Mutations at the interface between an antibody Fv and AdhR

AdhR is a bacterial transcriptional regulator involved in the response to aldehyde stress. The site considered here is a largely helical surface bordered by loops, where several arginines lie beside a tyrosine and a patch of aliphatic side chains.

The target sequence was: MNIAQVAKQFGLTAATLRYYERVGLIPPVKRKESGIRDYDEEDIKWIEFIKCMRNAGLSIEALIEYTTLFTEGDRTVEARKNILADERQRLIEKRKEIDDTIKRLDTKIDDYDGKLRENEAKLKSRPKTESLHG

The starting Fv was: VH: QVQLVQSGAEVKKPGSSVKVSCKASGYTFTDEIIHWVRQAPGQGLEWIGVIFPIDGQTAYNQKFKGRATITADKSTSTAYMELSSLRSEDTAVYYCARDGLDGDTDNGGFDVWGQGTLVTVSS VL: QIQLTQSPSSLSASVGDRVTITCSASSSVTDLYWYQQKPGKAPKAWIYKASNLASGVPSRFSGSGSGTDYTLTISSLQPEDFATYYCQQHKGLRITFGGGTKVEIK

Modelled complex:
């Protein structure tokens, strides 16, 4: 596949794909004799992996390190695992912060409902003759 | 013609913040990547960070992480760099620059630069 | 992070002289770039990937090198070549510049 086809498939720009390769988010892409990039099945799997991990909130810097270590071969398997584990832990901590925020919003919503009910009760007790406002 | 036009010079007090704009024209803003670079008086160039305007993703030089915020507004084709907790050593000309990754050929360089924005931090 | 050391920091030369500027990296780099900057102006892309001239750059400029040691050479200095020249590398997302070399015409 050429760069334009891959960009369209993933909803990315050609410039973004070239930048991914240059910064090391994806391994180098094979070129045809013309110099045109020729994305194979492994390249497509890499782009899909990077897009998925980025959408999940993994840092670009961690993913660059992961890709660099992967290209160094099997001696880096433990180091690569540790990168993913550290990013997993960071996401767990962020999830806890989001959960705590949701709990705070639940409390605020309950308080708002309570205040609304109190105000409605005051309106029902108001004499009709006092309701004359300009 | 491809251009990056930046906002005007600013004078700031220590502890305040500054937000510099960079308006792009002559190309599809979301197709290219924008870097921010600064240059203190009589000094060299220093990279601040990068933004991918298509999705707003960023990366920063660690020196500026926590103080620098780079954003993009696709509707106005404008990138922004905000620097907070300003100090006298932040006095510099601030540049935006486009990464020139056109077509299948890779040149990898910053091919278009804004005119620069002087930010002066003085008490 | 990779540090780039340019040498000399400044030089003065006559029109027609051969000028050589060096850029040394603290560790091996794969891509090195050069920029020209004139006073009061933004930098301009000058040399890509060690040796490729940017569009419009005169053929009297050349670049060479690999690994840690790179050079920019001006074969016959012209008055319009007075400027500061910066080298630049990237490693992942990290971009660093050299300290610059100011070229002055006698």
């Amino acid at each position: 596949m050429n760069i334009a086809q891959v960009a369209k498939q993933f909803g990315l720009t050609a410039a973004t794909l070239r930048y991914y390769e240059r910064v090391g988010l994806i391994p180098p892409v094979k070129r045809k004799e013309s110099g045109i990039r020729d994305y194979d099945e492994e390249d497509i799997k890499w782009i899909e992996f990077i897009k998925c991990m980025r959408n999940a909130g993994l840092s670009i810097e961690a993913l660059i390190e992961y890709t660099t270590l992967f290209t160094e071969g099997d001696r880096t398997v433990e180091a690569r695992k540790n990168i993913l584990a550290d990013e997993r832990q960071r996401l767990i901590e962020k999830r806890k912060e989001i959960d705590d925020t949701i709990k705070r919003l639940d409390t605020k919503i309950d308080d708002y409902d309570g205040k609304l009910r109190e105000n409605e009760a005051k309106l029902k007790s108001r004499p009709k003759t006092e309701s004359l406002h300009g | 013609q491809v251009q990056l036009v930046q906002s005007g010079a600013e004078v700031k007090k220590p502890g305040s913040s500054v937000k510099v704009s960079c308006k792009a024209s002559g190309y599809t803003f979301t197709d290219e990547i924008i870097h921010w670079v600064r240059q203190a008086p009589g000094q060299g160039l220093e990279w601040i960070g990068v933004i991918f305007p298509i999705d707003g993703q960023t990366a920063y030089n660690q020196k500026f992480k926590g103080r620098a915020t780079i954003t993009a507004d696709k509707s106005t084709s404008t990138a922004y760099m905000e620097l907070s907790s300003l100090r006298s050593e932040d006095t510099a000309v601030y540049y935006c620059a486009r990464d020139g990754l056109d077509g299948d050929t890779d040149n990898g360089g910053f091919d278009v630069w804004g005119q620069g924005t002087l930010v002066t931090v003085s008490s | 992070q990779i540090q780039l050391t340019q040498s000399p920091s400044s030089l003065s030369a006559s029109v027609g002289d051969r000028v050589t500027i060096t850029c040394s990296a603290s560790s091996s780099v794969t891509d090195l770039y050069w920029y020209q900057q004139k006073p009061g102006k933004a930098p301009k892309a000058w040399i890509y990937k060690a040796s490729n001239l940017a569009s419009g750059v005169p053929s009297r400029f050349s670049g060479s090198g690999s690994g840690t040691d790179y050079t920019l050479t001006i074969s016959s200095l012209q008055p319009e070549d007075f400027a500061t020249y910066y080298c630049q590398q990237h490693k992942g997302l990290r971009i660093t510049f050299g300290g610059g070399t100011k070229v002055e015409i006698k």

Antibody residues carry the prefix H: for the heavy chain or L: for the light chain, target residues carry no prefix, and numbering is sequential along each chain. All structures, and all gains or losses in binding, were computed rather than measured.

In the starting model, H:Ile33, H:Phe52, H:Leu101 and L:Leu93 gathered around Tyr19, and L:Leu93 also covered Val23, Ile60 and Ile64. CDR-H3 faced the arginines, with salt bridges from H:Asp99 to Arg22 and from H:Asp106 to Arg37, and main-chain hydrogen bonds to Arg18 and Arg31. This design served as the initial running best.

The first variant combined H:T30V in CDR-H1 with H:F52Y in CDR-H2 and ranked level with the start. Neither threonine nor valine at H:30 held a lasting contact. The new tyrosine stayed against Tyr19 and exchanged packing with Thr16 for a hydrogen bond to the backbone of Ala15. H:Asp31 also reached Ala15, while H:Leu101 lost its packing against Arg18, so gains and losses may have cancelled.

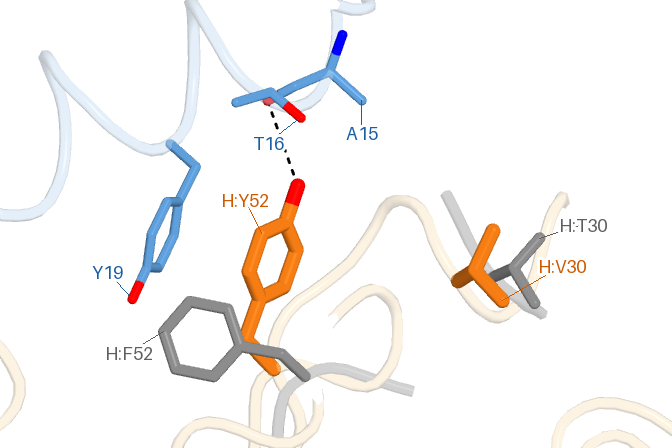
H:F52Y and H:T30V near Ala15, Thr16 and Tyr19, with the old binder laid onto the new pose, old side chains in gray, new ones in orange and target residues in blue. The close-ups each come from a single predicted structure, whose polar contacts are dashed; the description keeps to bonds found in a majority of the models.

With H:L101F and H:G109A, both in CDR-H3, predicted affinity was essentially unchanged. The phenylalanine lay against Arg18 and Tyr19 as leucine had and extended to Ala15, but the main-chain hydrogen bond to Arg18 disappeared. Alanine, like glycine, only grazed Arg22. The wider nonpolar contact may simply have offset the lost bond.

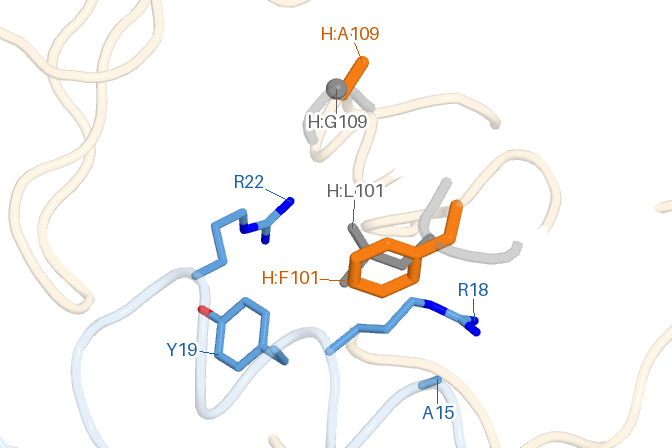
H:L101F and H:G109A with Ala15, Arg18, Tyr19 and Arg22.

The CDR-H3 pair H:G103D and H:D104I was comparable to the running best by the score. Glycine had bonded to Arg18 through its backbone, whereas aspartate rested against that arginine and formed a salt bridge. Isoleucine retained the backbone bond to Arg31 but lost the contact with Ile36. In effect a negative charge had moved along the loop, without evident benefit.

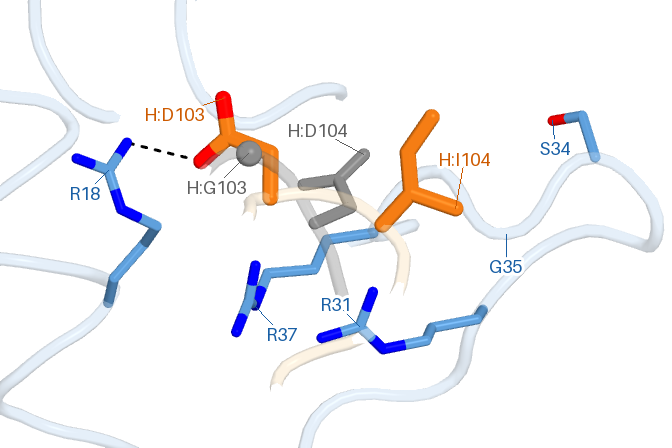
H:G103D and H:D104I near Arg18, Arg31 and Arg37, with the old binder superimposed on the new pose.

Combining H:G103D with H:D104W left the ranking about where it was. H:Asp103 now paired with both Arg18 and Arg37 and took over the backbone bond to Arg31. The tryptophan lay against Gly35 instead of Ile36, and H:Ile54 met Thr13. Although a carboxylate suits this basic surface, the added salt bridges brought no clear advantage.

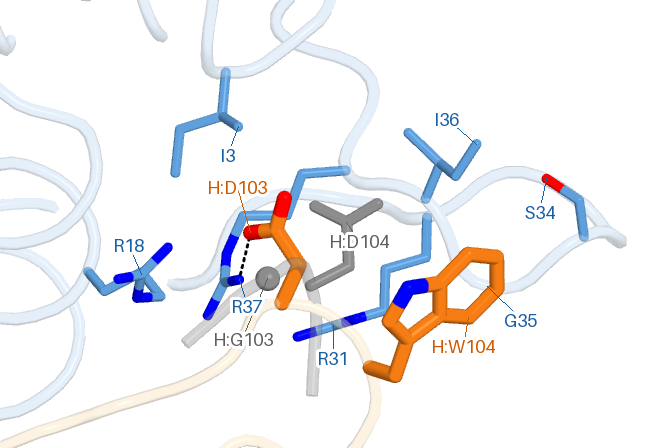
H:G103D and H:D104W among Arg18, Arg31, Gly35, Ile36 and Arg37, with the old binder superimposed on the new pose.

A variant carrying H:D102T and H:G103S was predicted to bind about as tightly as the start. H:Asp102 had scarcely reached Arg18, while both new residues bonded to it through their backbones. H:Asp106 gained a salt bridge with Arg31, and H:Leu101 no longer packed against Arg18. Reliance on main-chain bonds may explain why this stretch accepted different side chains.

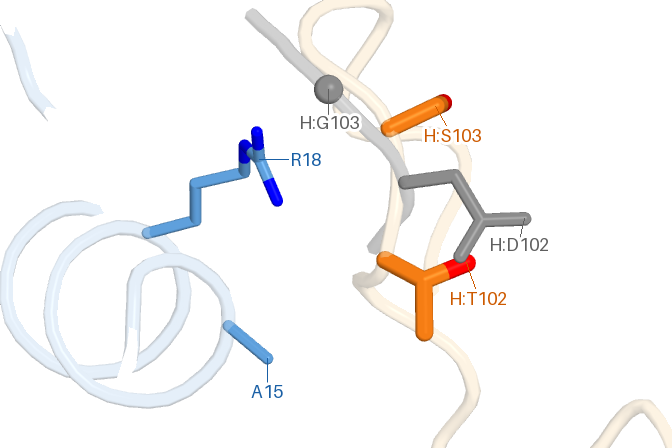
H:D102T and H:G103S beside Ala15 and Arg18.

When H:G103D was paired with L:G92M in CDR-L3, predicted affinity fell. Previously H:Gly103 had bonded to Arg18, and L:Gly92 had brushed Val23 and Ile64. The variant could not be placed reliably on the target, so its contacts offered no explanation. Because H:G103D had been tolerated earlier, methionine was the likelier cause, although it was not tested alone.

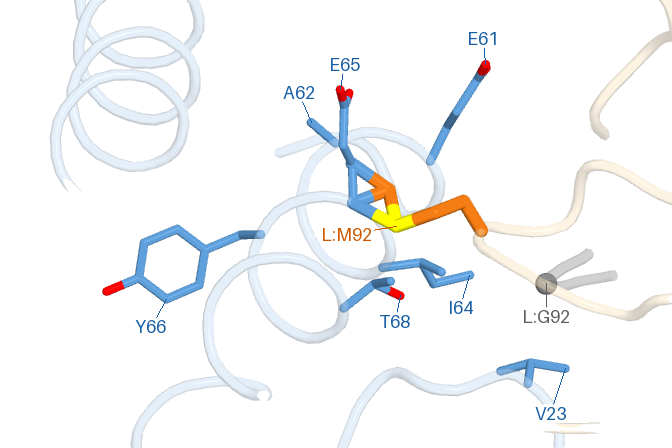
L:G92M with nearby target residues, including Val23, Glu61 and Ile64.

H:G109L together with L:G92F was predicted to bind far more weakly. The original glycines had lain at the edge of contact, H:Gly109 by Arg22 and L:Gly92 by Val23 and Ile64, and no dependable model of the new complex emerged. Bulky side chains may have crowded the interface or disturbed loop conformations that require glycine, but the effects of the two mutations could not be separated.

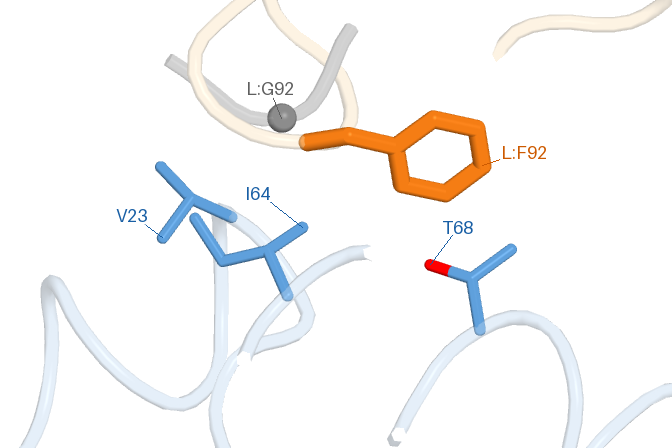
L:G92F with Val23, Ile64 and Thr68.

The CDR-H3 mutations H:D99Y and H:G103Q had little effect on the predicted stability of the complex. Tyrosine replaced the salt bridge to Arg22 with a hydrogen bond and leaned on Tyr19, while glutamine packed against Arg18 in place of the backbone bond. Arg22 found another acidic partner in L:Asp31, though it also came near the positive L:Lys49. That substitute salt bridge may have cushioned the loss of H:Asp99.

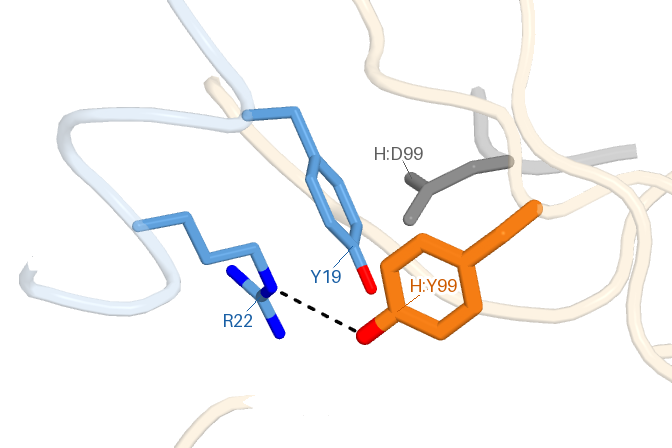
H:D99Y beside Tyr19 and Arg22.

The variant with H:D102Q and H:G103D ranked alongside the running best. Glutamine lost the marginal contact with Arg18, and H:Asp103 only skimmed the arginine to which glycine had bonded. H:Asp106 approached the like-charged Glu21, and L:His90 lost its contact with Arg22. These apparently unfavorable changes did not explain the neutral result.

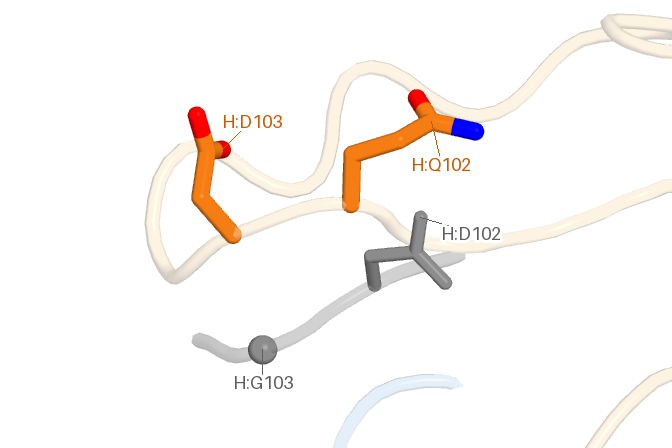
H:D102Q and H:G103D, with the old binder laid onto the new pose and no target residue near enough to be drawn.

With L:D31E in CDR-L1 and L:H90R in CDR-L3, predicted affinity rose, and this variant became the running best. L:Asp31 had made no persistent contact, whereas glutamate, longer by a methylene group, formed a salt bridge with Arg22. L:Arg90 preserved the packing of histidine against Arg22 and added a hydrogen bond to its backbone, at the price of bringing like charges together. Elsewhere, H:Asp31 met Ala15 and L:Leu93 met Glu61. Fuller engagement of Arg22 plausibly outweighed the repulsion, though neither mutation could be credited alone. Both were carried forward.

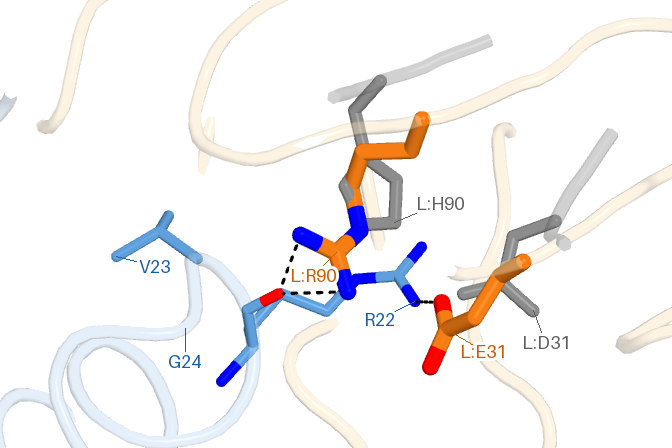
L:D31E and L:H90R with Arg22, Val23 and Gly24.

On this background, H:D31M in CDR-H1 and H:D99E in CDR-H3 were predicted to destabilize the complex. Methionine touched Ala15 as aspartate had, and glutamate maintained the salt bridge to Arg22. The only contact lost was between H:Phe52 and Thr16. The longer side chains may have shifted the heavy chain, but the contacts gave only a partial explanation.

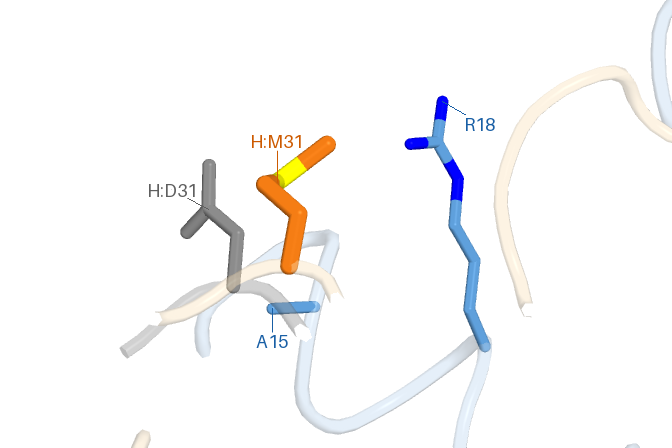
H:D31M near Ala15 and Arg18.

The combination of H:F52Y with H:N107E in CDR-H3 was inferior to the running best by the score. H:Phe52 had covered Ala15, Thr16 and Tyr19, of which tyrosine retained only Tyr19, and L:Leu93 parted from Glu61. Position H:107 had no stable contact before or after. Reduced packing may have contributed, but H:F52Y had appeared in a neutral variant with a compensating hydrogen bond, so the background or the added glutamate could also have mattered.

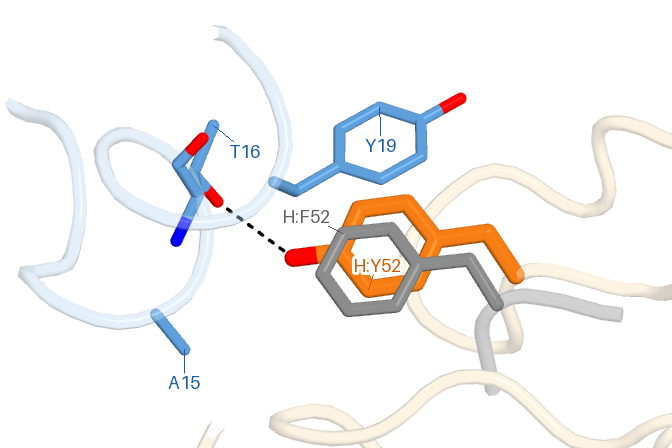
H:F52Y with Ala15, Thr16 and Tyr19.

A variant bearing H:D102T and L:R90I ranked lower than the running best. Isoleucine still lay against Arg22, but its side chain could not donate a hydrogen bond to the backbone there. Threonine lost the main-chain bond that H:Asp102 made to Arg37 in this background, and the salt bridge between L:Arg94 and Glu61 also disappeared. H:Asp106 gained salt bridges with Arg31 and Arg37, and H:Phe52 reached Ile60. The lost polar contacts apparently mattered more than these gains and the relief of repulsion near Arg22.

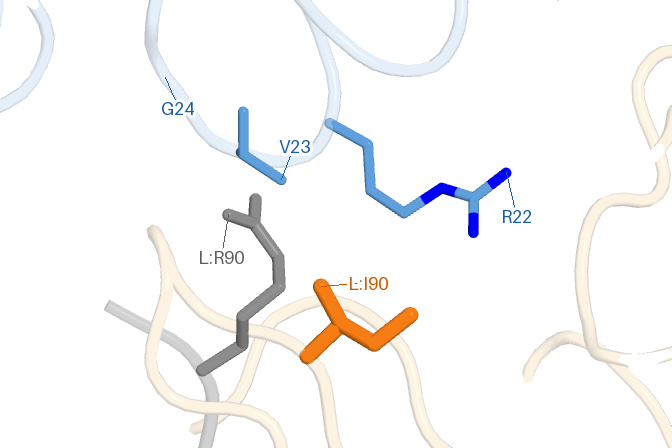
L:R90I beside Arg22, Val23 and Gly24.

Introducing H:I33M in CDR-H1 and H:G108E in CDR-H3 gave a variant predicted to bind more tightly, and both mutations were retained. Methionine kept the contact of isoleucine with Tyr19 and extended to Val23, as suits a longer, flexible nonpolar side chain. H:Gly108 had grazed Arg22, whereas glutamate had no consistent partner, and L:Leu93 lost its contacts with Glu61 and Ile64. Better coverage of Val23 was one plausible cause, and longer-range attraction between the glutamate and the basic site was another.

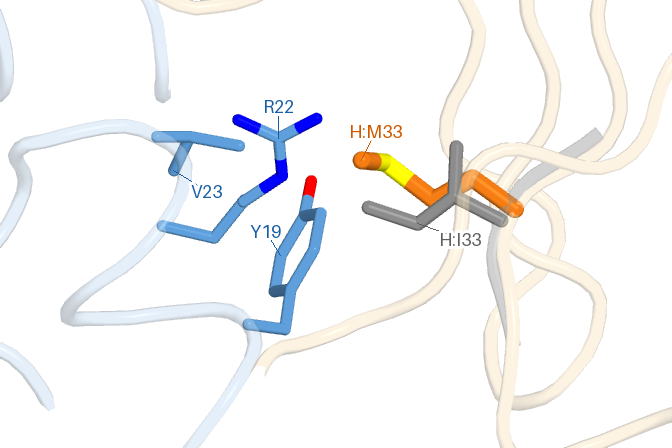
H:I33M with Tyr19, Arg22 and Val23.

This variant, carrying H:I33M, H:G108E, L:D31E and L:H90R, was the best overall. It ranked far higher than the start, and its interface was modelled with moderate confidence.

Its sequence was: VH: QVQLVQSGAEVKKPGSSVKVSCKASGYTFTDEMIHWVRQAPGQGLEWIGVIFPIDGQTAYNQKFKGRATITADKSTSTAYMELSSLRSEDTAVYYCARDGLDGDTDNEGFDVWGQGTLVTVSS VL: QIQLTQSPSSLSASVGDRVTITCSASSSVTELYWYQQKPGKAPKAWIYKASNLASGVPSRFSGSGSGTDYTLTISSLQPEDFATYYCQQRKGLRITFGGGTKVEIK

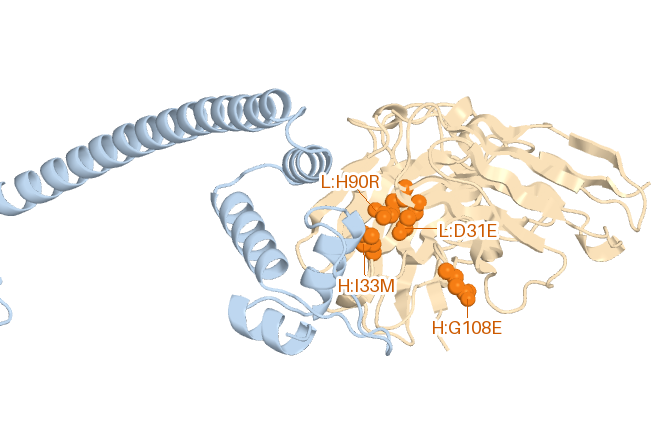
The whole final complex, with AdhR in pale blue, the Fv in pale orange and side chains that differ from the start as orange spheres.

Taken together, the predictions favored a binder that surrounded Tyr19 with nonpolar side chains and Arg22 with acids and hydrogen-bonding groups. H:Met33, H:Phe52, H:Leu101 and L:Leu93 filled the first role, between them also covering Ala15, Thr16, Val23 and Ile60. The second fell to the carboxylates of H:Asp99 and L:Glu31, to L:Tyr33, and to a long donor at L:90 that could reach the target backbone. At the margins, H:Gln57 bonded to Arg54 and L:Arg94 paired with Glu61. Positions H:102 to H:104 engaged Arg31 and Arg37 through the main chain, and in the starting background they accepted varied side chains without gaining from extra salt bridges.

The predictions disfavored bulky replacements for L:Gly92 and possibly for H:Gly109, where alanine was tolerated. They also argued against isoleucine at L:90 and against lengthening H:31 and H:99 together, and they gave no reason to prefer tyrosine to phenylalanine at H:52. Since every mutation was tested with a partner, these preferences were firmer for the pairs than for any single position.